Interviewer: The target is cytochrome c-type biogenesis protein CcmH from Enterobacterales.

Target sequence: MTRSADAQDNQLGGLLLREMLKDDHTNIRVLSLLAFNAFERQNYREAIGAWEIMLKVLPANDQRRAVIERSIDQARAQTEPGTTESADKQ

Starting minibinder: SPGLISIKEFLSRLEAMTKLEDAERFVRENREVVKSMNAAEQAYKLFILSDVKERDAARKAAN

Predicted structure:
């Protein structure tokens, strides 16, 4: 099956992100940068993955969580054909 | 149109700031650019500002 590259990326990405999150808020800032850069390159799956890990480590009352959730929604909309952007393209 | 910088330029300049007051002023001076941002851009702006705030506080504590 041709899914070996995805499995390797998922395994490596998970190990890398876990190692990055061993250190404090500096790693949250780096993760935010990585998510944004992935989003700008249209690597929406990578962006969503990074934002989801940020949500797992940020406190439940962090006011920044809402914009991360909207960013995830925005990236998911970019990967779904024809649902959220059809009005703009018409 | 004169005076509006791109979102990319706005974020790049904000990233380079070392004093929170300057960063907050820059955000206020570019309110129309900020209003045009999508959610991903807004998220990144907030984490830049958090980073500037921490660096500024660390600089002040070192004195």
């Amino acid at each position: 099956m041709t899914r070996s590259a995805d499995a390797q990326d998922n395994q490596l990405g998970g190990l890398l992100l876990r190692e990055m999150l061993k250190d404090d808020h500096t790693n949250i800032r780096v993760l935010s940068l990585l998510a944004f850069n992935a989003f700008e390159r249209q690597n929406y799956r990578e962006a969503i993955g990074a934002w989801e890990i940020m949500l797992k480590v940020l406190p439940a009352n962090d006011q920044r969580r809402a914009v991360i959730e909207r960013s995830i929604d925005q990236a998911r909309a970019q990967t779904e054909p024809g649902t959220t952007e059809s009005a703009d393209k018409q | 149109s004169p005076g509006l910088i791109s979102i990319k330029e706005f974020l790049s300049r904000l990233e380079a700031m070392t004093k929170l007051e300057d960063a907050e002023r820059f955000v206020r001076e570019n309110r129309e650019v900020v209003k045009s941002m999508n959610a991903a851009e807004q998220a990144y702006k907030l984490f830049i500002l958090s980073d500037v705030k921490e660096r500024d506080a660390a600089r002040k504590a070192a004195n």

Both the complexes and the binding outcomes drawn from them are computed predictions, not measurements.

How does the binder mutant A40Y/F47K/D51Q fare?

Designer: It ranks far lower than the start, with no reliable placement on the target. Originally, A40 sits against target F39 and W51, F47 against target I28, S32, M54, R64 and I68, and D51 forms a salt bridge with target R29. Crowding, a charge in a greasy patch and a lost ion pair could each contribute.

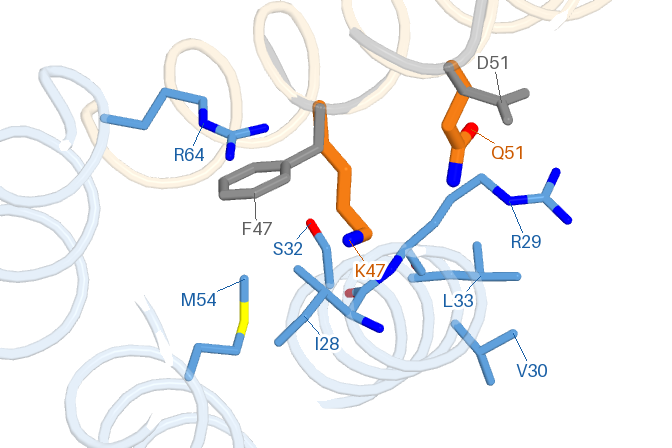
F47K and D51Q overlaid on the earlier pose near target I28, R29 and M54, with old side chains gray, new ones orange and target residues blue. In every panel, a dashed line is a polar contact in that particular model; some don't hold up in repeat predictions, and the text doesn't count them.

Interviewer: What about A40G/E41D/F47V?

Designer: The calculation strongly disfavors it and settles on no clear pose. All three side chains shrink, including E41, which lies against target F36. Valine keeps position 47 hydrophobic but may be too short to fill the space phenylalanine occupies.

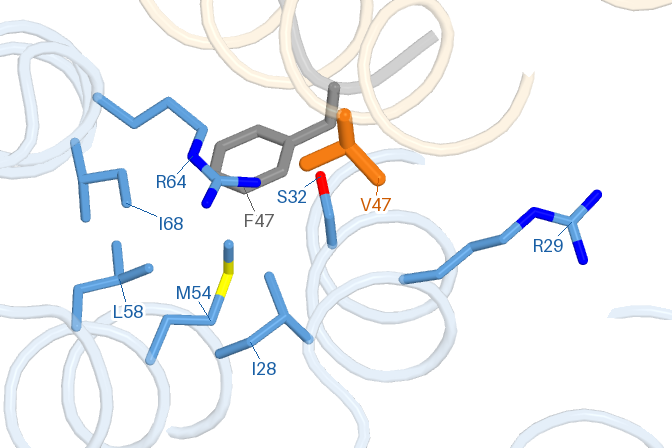
F47V beside target I28, M54 and I68.

Interviewer: And L46M alone?

Designer: It ranks higher and becomes the parent sequence. Leucine, on the binder's fourth helix, contacts target R64, while methionine also reaches target V67. Its flexible, unbranched chain plausibly fits better along those nonpolar surfaces.

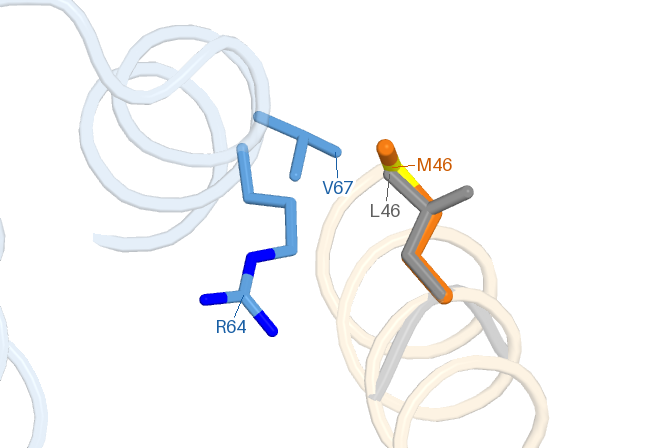
L46M with target R64 and V67.

Interviewer: What does R31A/S50D do to that parent?

Designer: The modelled interface deteriorates, so neither mutation stays. Binder position 31, on the third helix, has no lasting target contact before or after. S50 hydrogen-bonds to target R64, and aspartate makes that a salt bridge. This looks attractive, so the contacts don't explain the decline.

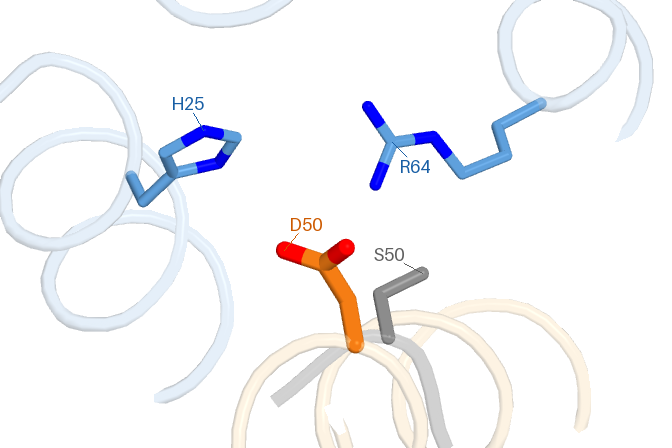
S50D with target H25 and R64.

Interviewer: How does L11M/Y44S/M46S compare?

Designer: It ranks far lower, and its docking is uncertain. In the parent, L11 on the first helix touches target F36, Y44 covers target S32, L33 and F36, and M46 meets target R64 and V67. Two small polar serines may remove too much packing at once, though L11M could also matter.

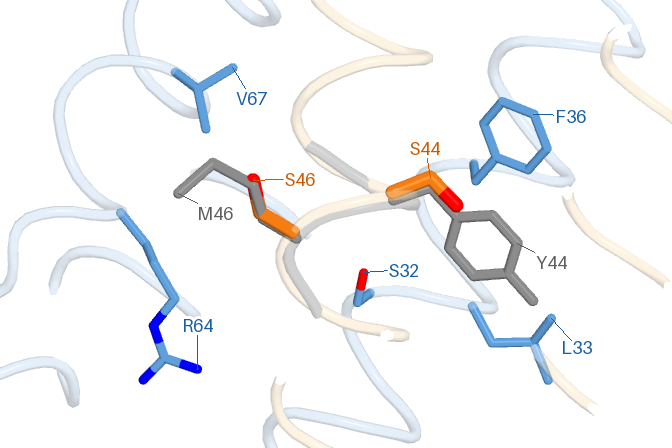
Y44S and M46S overlaid on the earlier pose near target L33, F36, R64 and V67.

Interviewer: What happens with Y44F/F47H/E54K?

Designer: It is heavily disfavored, leaving no trustworthy pose. Y44 loses only its hydroxyl, E54 reverses charge where it lay against target H25, and F47 becomes a smaller, more polar ring. Histidine may suit the patch around target M54 poorly, but its effect isn't isolated.

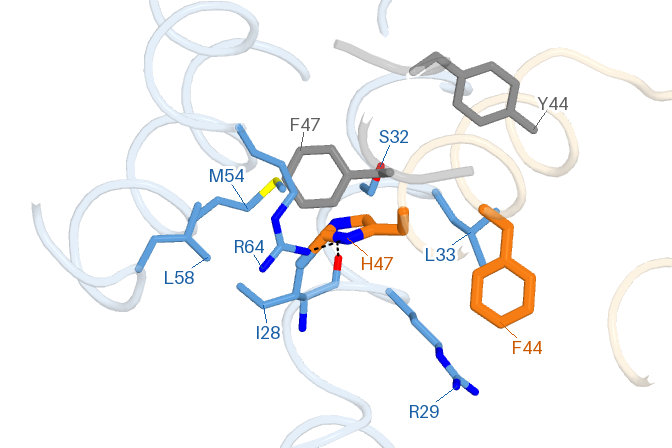
F47H and Y44F near target I28, S32, L33 and M54.

Interviewer: And Q42E/Y44A/D51F?

Designer: The ranking is about level, and the parent sequence stays. Q42 only grazes target V67, whereas glutamate rests on it and pairs with target R70. Alanine at 44 retains just target F36. Phenylalanine at 51 contacts target I28 and R29 but gives up the salt bridge. Gains and losses may cancel.

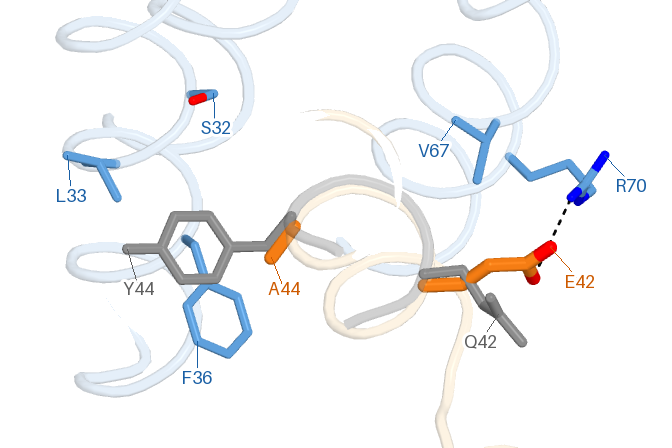
Y44A and Q42E with target F36, V67 and R70.

Interviewer: What comes of E41Q?

Designer: The modelled interface deteriorates sharply. Binder E41 leans on target F36 close to target E40, so removing a like charge might seem helpful. Yet glutamine only brushes those two residues. The lost packing may matter, although the contacts don't show why so similar a side chain loses it.

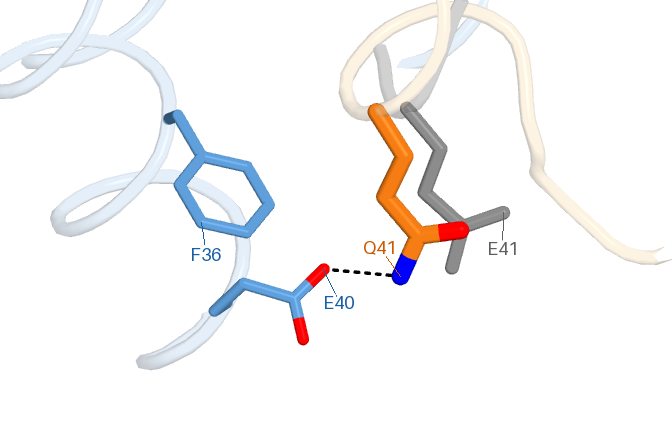
E41Q beside target F36 and E40.

Interviewer: Where does N38S/A39L/F47E land?

Designer: Far lower in the ranking, without a dependable pose. The parent's loop residue N38 touches target Q74, and A39 nestles against target R70 and S71. Leucine may crowd that spot, while glutamate at 47 would have to shed water to enter a largely nonpolar site.

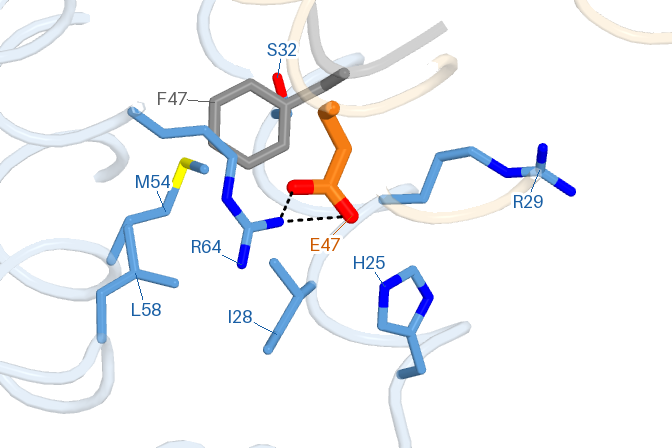
F47E among target I28, M54 and R64.

Interviewer: And A39G by itself?

Designer: It is strongly disfavored, and the binder has no well-defined position. Besides its packing, A39 hydrogen-bonds through its backbone to target S71 and Q74. Glycine could make those bonds in principle, but losing the methyl group probably costs packing and loosens the start of the fourth helix.

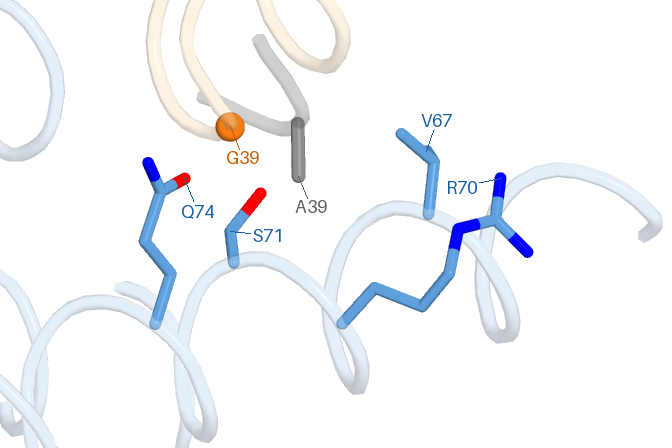
A39G with target R70, S71 and Q74.

Interviewer: How about A39H/A40Y/A43I?

Designer: This mutant ranks far lower, with no convincing complex. The parent's alanines sit close to the target: A39 at R70 and S71, A40 at F39 and W51, and A43 at V67. Bulkier replacements may hold the helix too far away for its backbone hydrogen bonds.

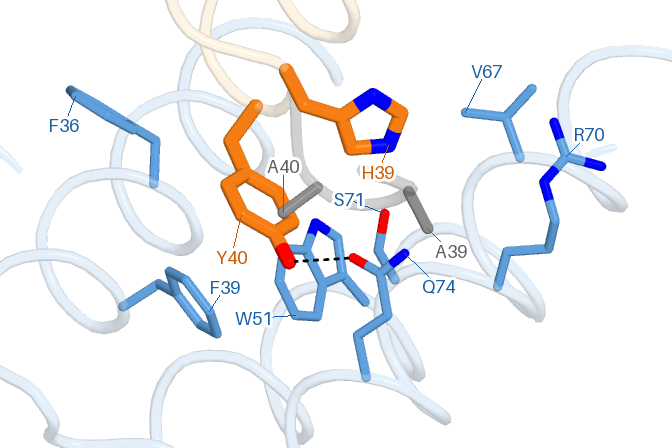
A40Y and A39H near target F39, W51, S71 and Q74.

Interviewer: What is the result for A40P/Q42E?

Designer: The modelled interface improves, and both mutations join L46M in the parent sequence. Proline keeps the contacts with target F39 and W51 and trades alanine's backbone hydrogen bond to target S71 for packing against S71 and Q74. Proline is often comfortable in a helix's first turn and may steady it. E42 again gains packing with target V67 and a salt bridge to target R70. Neither mutation can take sole credit.

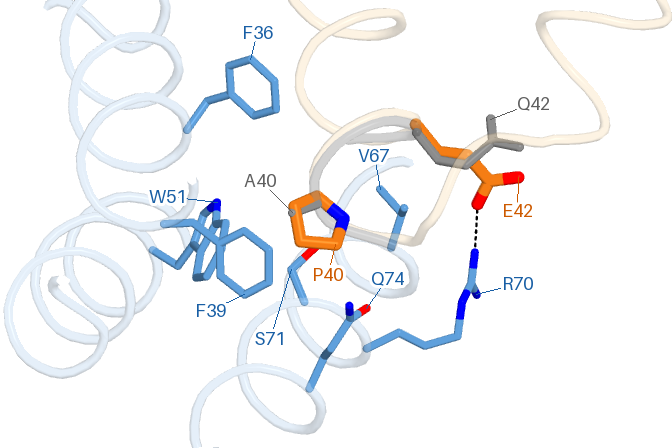
A40P and Q42E with target F39, W51, V67 and R70.

Interviewer: What does P40R/M46W give?

Designer: A much lower rank and an unresolved pose. Arginine puts a long, charged chain where proline fits against target F39 and W51. Tryptophan adds a large ring where methionine meets target R64 and V67. Either could be too bulky.

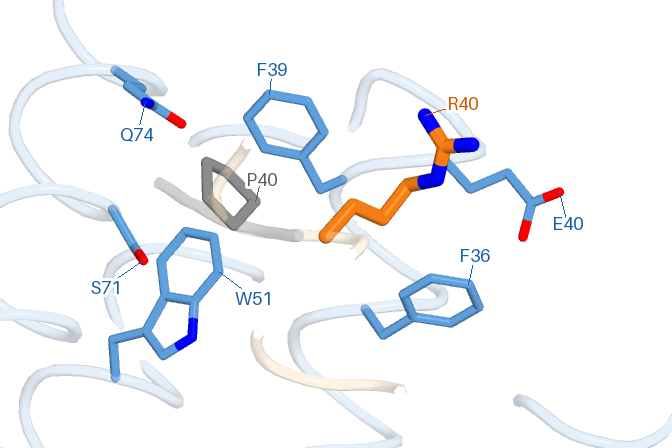
P40R near target F39, W51 and S71.

Interviewer: And K8L/N38F/P40G?

Designer: The calculation disfavors it by a wide margin and cannot place it reliably. In the parent, K8 only skims target E40, and N38 rests against target Q74. Glycine removes proline's packing and rigidity, a plausible cost, though the two new hydrophobic side chains may contribute.

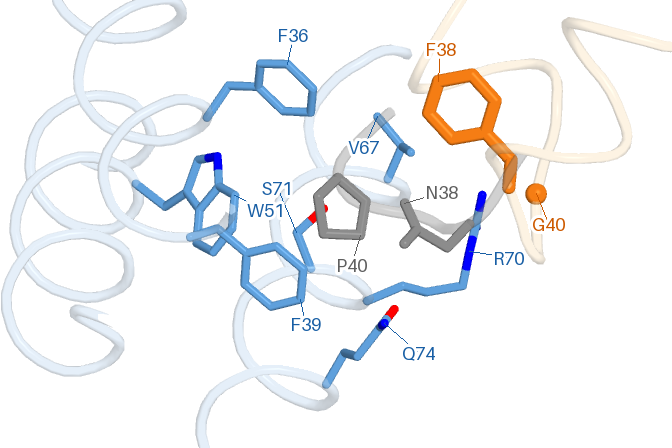
P40G and N38F overlaid on the earlier pose near target F39, W51 and Q74.

Interviewer: How does N38H do alone?

Designer: It ranks lower, so asparagine stays. The packing against target Q74 dwindles to a glancing contact, suggesting that the compact amide fits this loop position better than a ring.

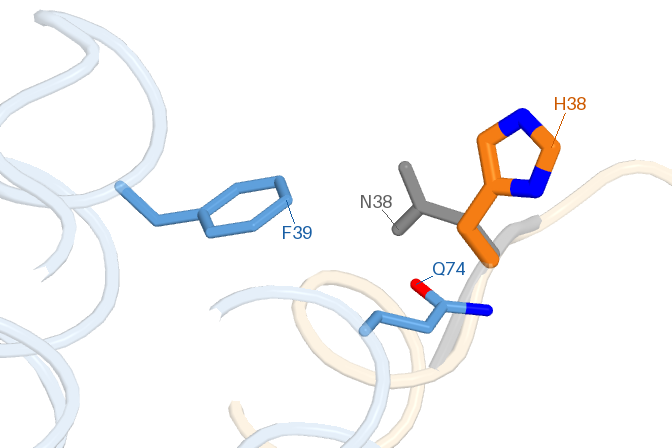
N38H beside target F39 and Q74.

Interviewer: What about K8S/Y44H/M46V?

Designer: It is favored by the calculation and becomes the parent sequence. Serine at 8 loses the faint contact with target E40. Y44, which in the previous parent touches target R29, S32, L33 and F36, becomes a histidine touching only F36. Valine at 46 keeps target R64 but loses V67. The contacts shrink, so they don't explain the gain, and no single mutation can be credited.

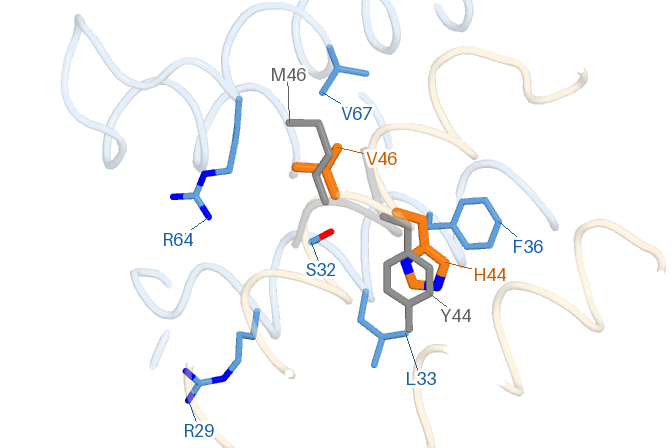
Y44H and M46V with target S32, L33, F36, R64 and V67.

Interviewer: How is A39R/F47D judged?

Designer: It ranks far below the new parent, and no pose is secure. Arginine may crowd A39's site and repel the adjacent target R70. Aspartate replaces F47's broad contact around target I28, M54 and I68 with a short, charged group.

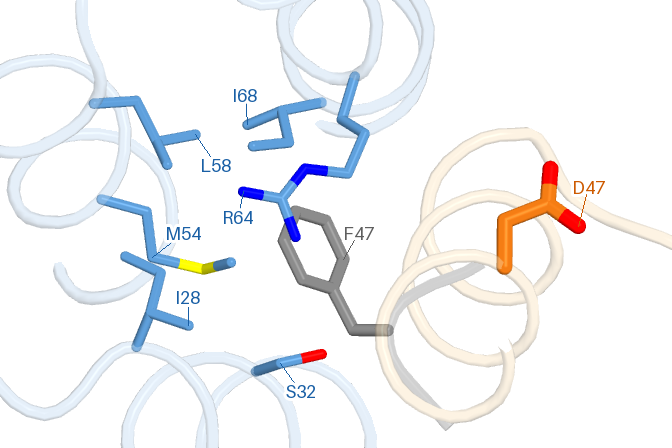
F47D overlaid on the earlier pose near target I28, M54 and I68.

Interviewer: And L11S/P40R/F47Q?

Designer: It is strongly disfavored, with the binder's placement in doubt. Three nonpolar residues turn polar or charged: L11 at target F36, P40 at target F39 and W51, and F47 around target M54. Lost hydrophobic packing is a likely cause.

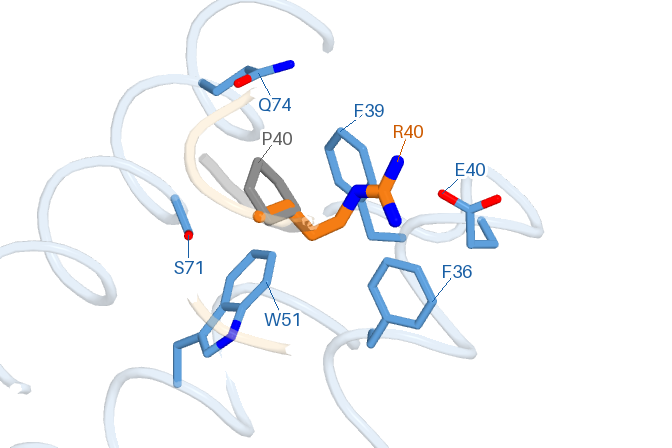
P40R overlaid on the earlier pose near target F36, F39 and W51.

Interviewer: What happens with A39N/A43N/F47E?

Designer: It ranks much lower and yields no credible complex. Asparagines add size and polarity where A39 meets target R70 and S71 and A43 meets target V67. Glutamate at 47 presumably cannot replace the ring's packing, even with target R64 nearby.

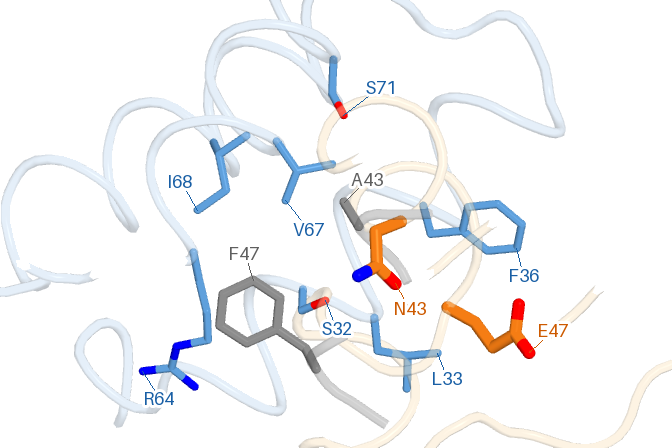
F47E and A43N overlaid on the earlier pose near target R64, V67 and I68.

Interviewer: Which design ranks highest overall?

Designer: The one carrying K8S/A40P/Q42E/Y44H/L46V relative to the start. It ranks far higher than the starting design, and its interface is predicted with confidence.

Final sequence: SPGLISISEFLSRLEAMTKLEDAERFVRENREVVKSMNAPEEAHKVFILSDVKERDAARKAAN

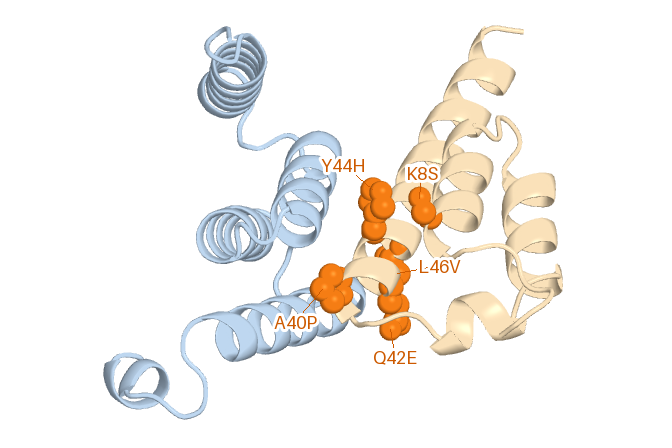
The whole final complex, with the target pale blue, the binder pale orange and side chains that differ from the start as orange spheres.

Interviewer: So what does this target want from a binder?

Designer: The predictions favor an interface carried by the binder's fourth helix, with compact residues at its start. A39 hydrogen-bonds through its backbone to target S71 and Q74, P40 sits against target F39 and W51, and A43 meets target V67. Just before them, N38 rests on target Q74. Farther along, F47 fills the patch around target I28, M54 and I68. Every mutant replacing it ranks far lower, although each also carries other mutations.

Around that core, the favored design meets target arginines with polar partners: E42 for R70, D51 for R29 and S50 for R64. Binder L11, E41 and H44 surround target F36. Positions 44 and 46 accept several side chains, so more contact there isn't automatically better.

The predictions argue directly against glycine at binder position 39, glutamine at 41 and, less strongly, histidine at 38. From combined mutations, they also suggest avoiding bulky residues at 39, 40 and 43, glycine at 40, and small, polar or charged replacements for F47.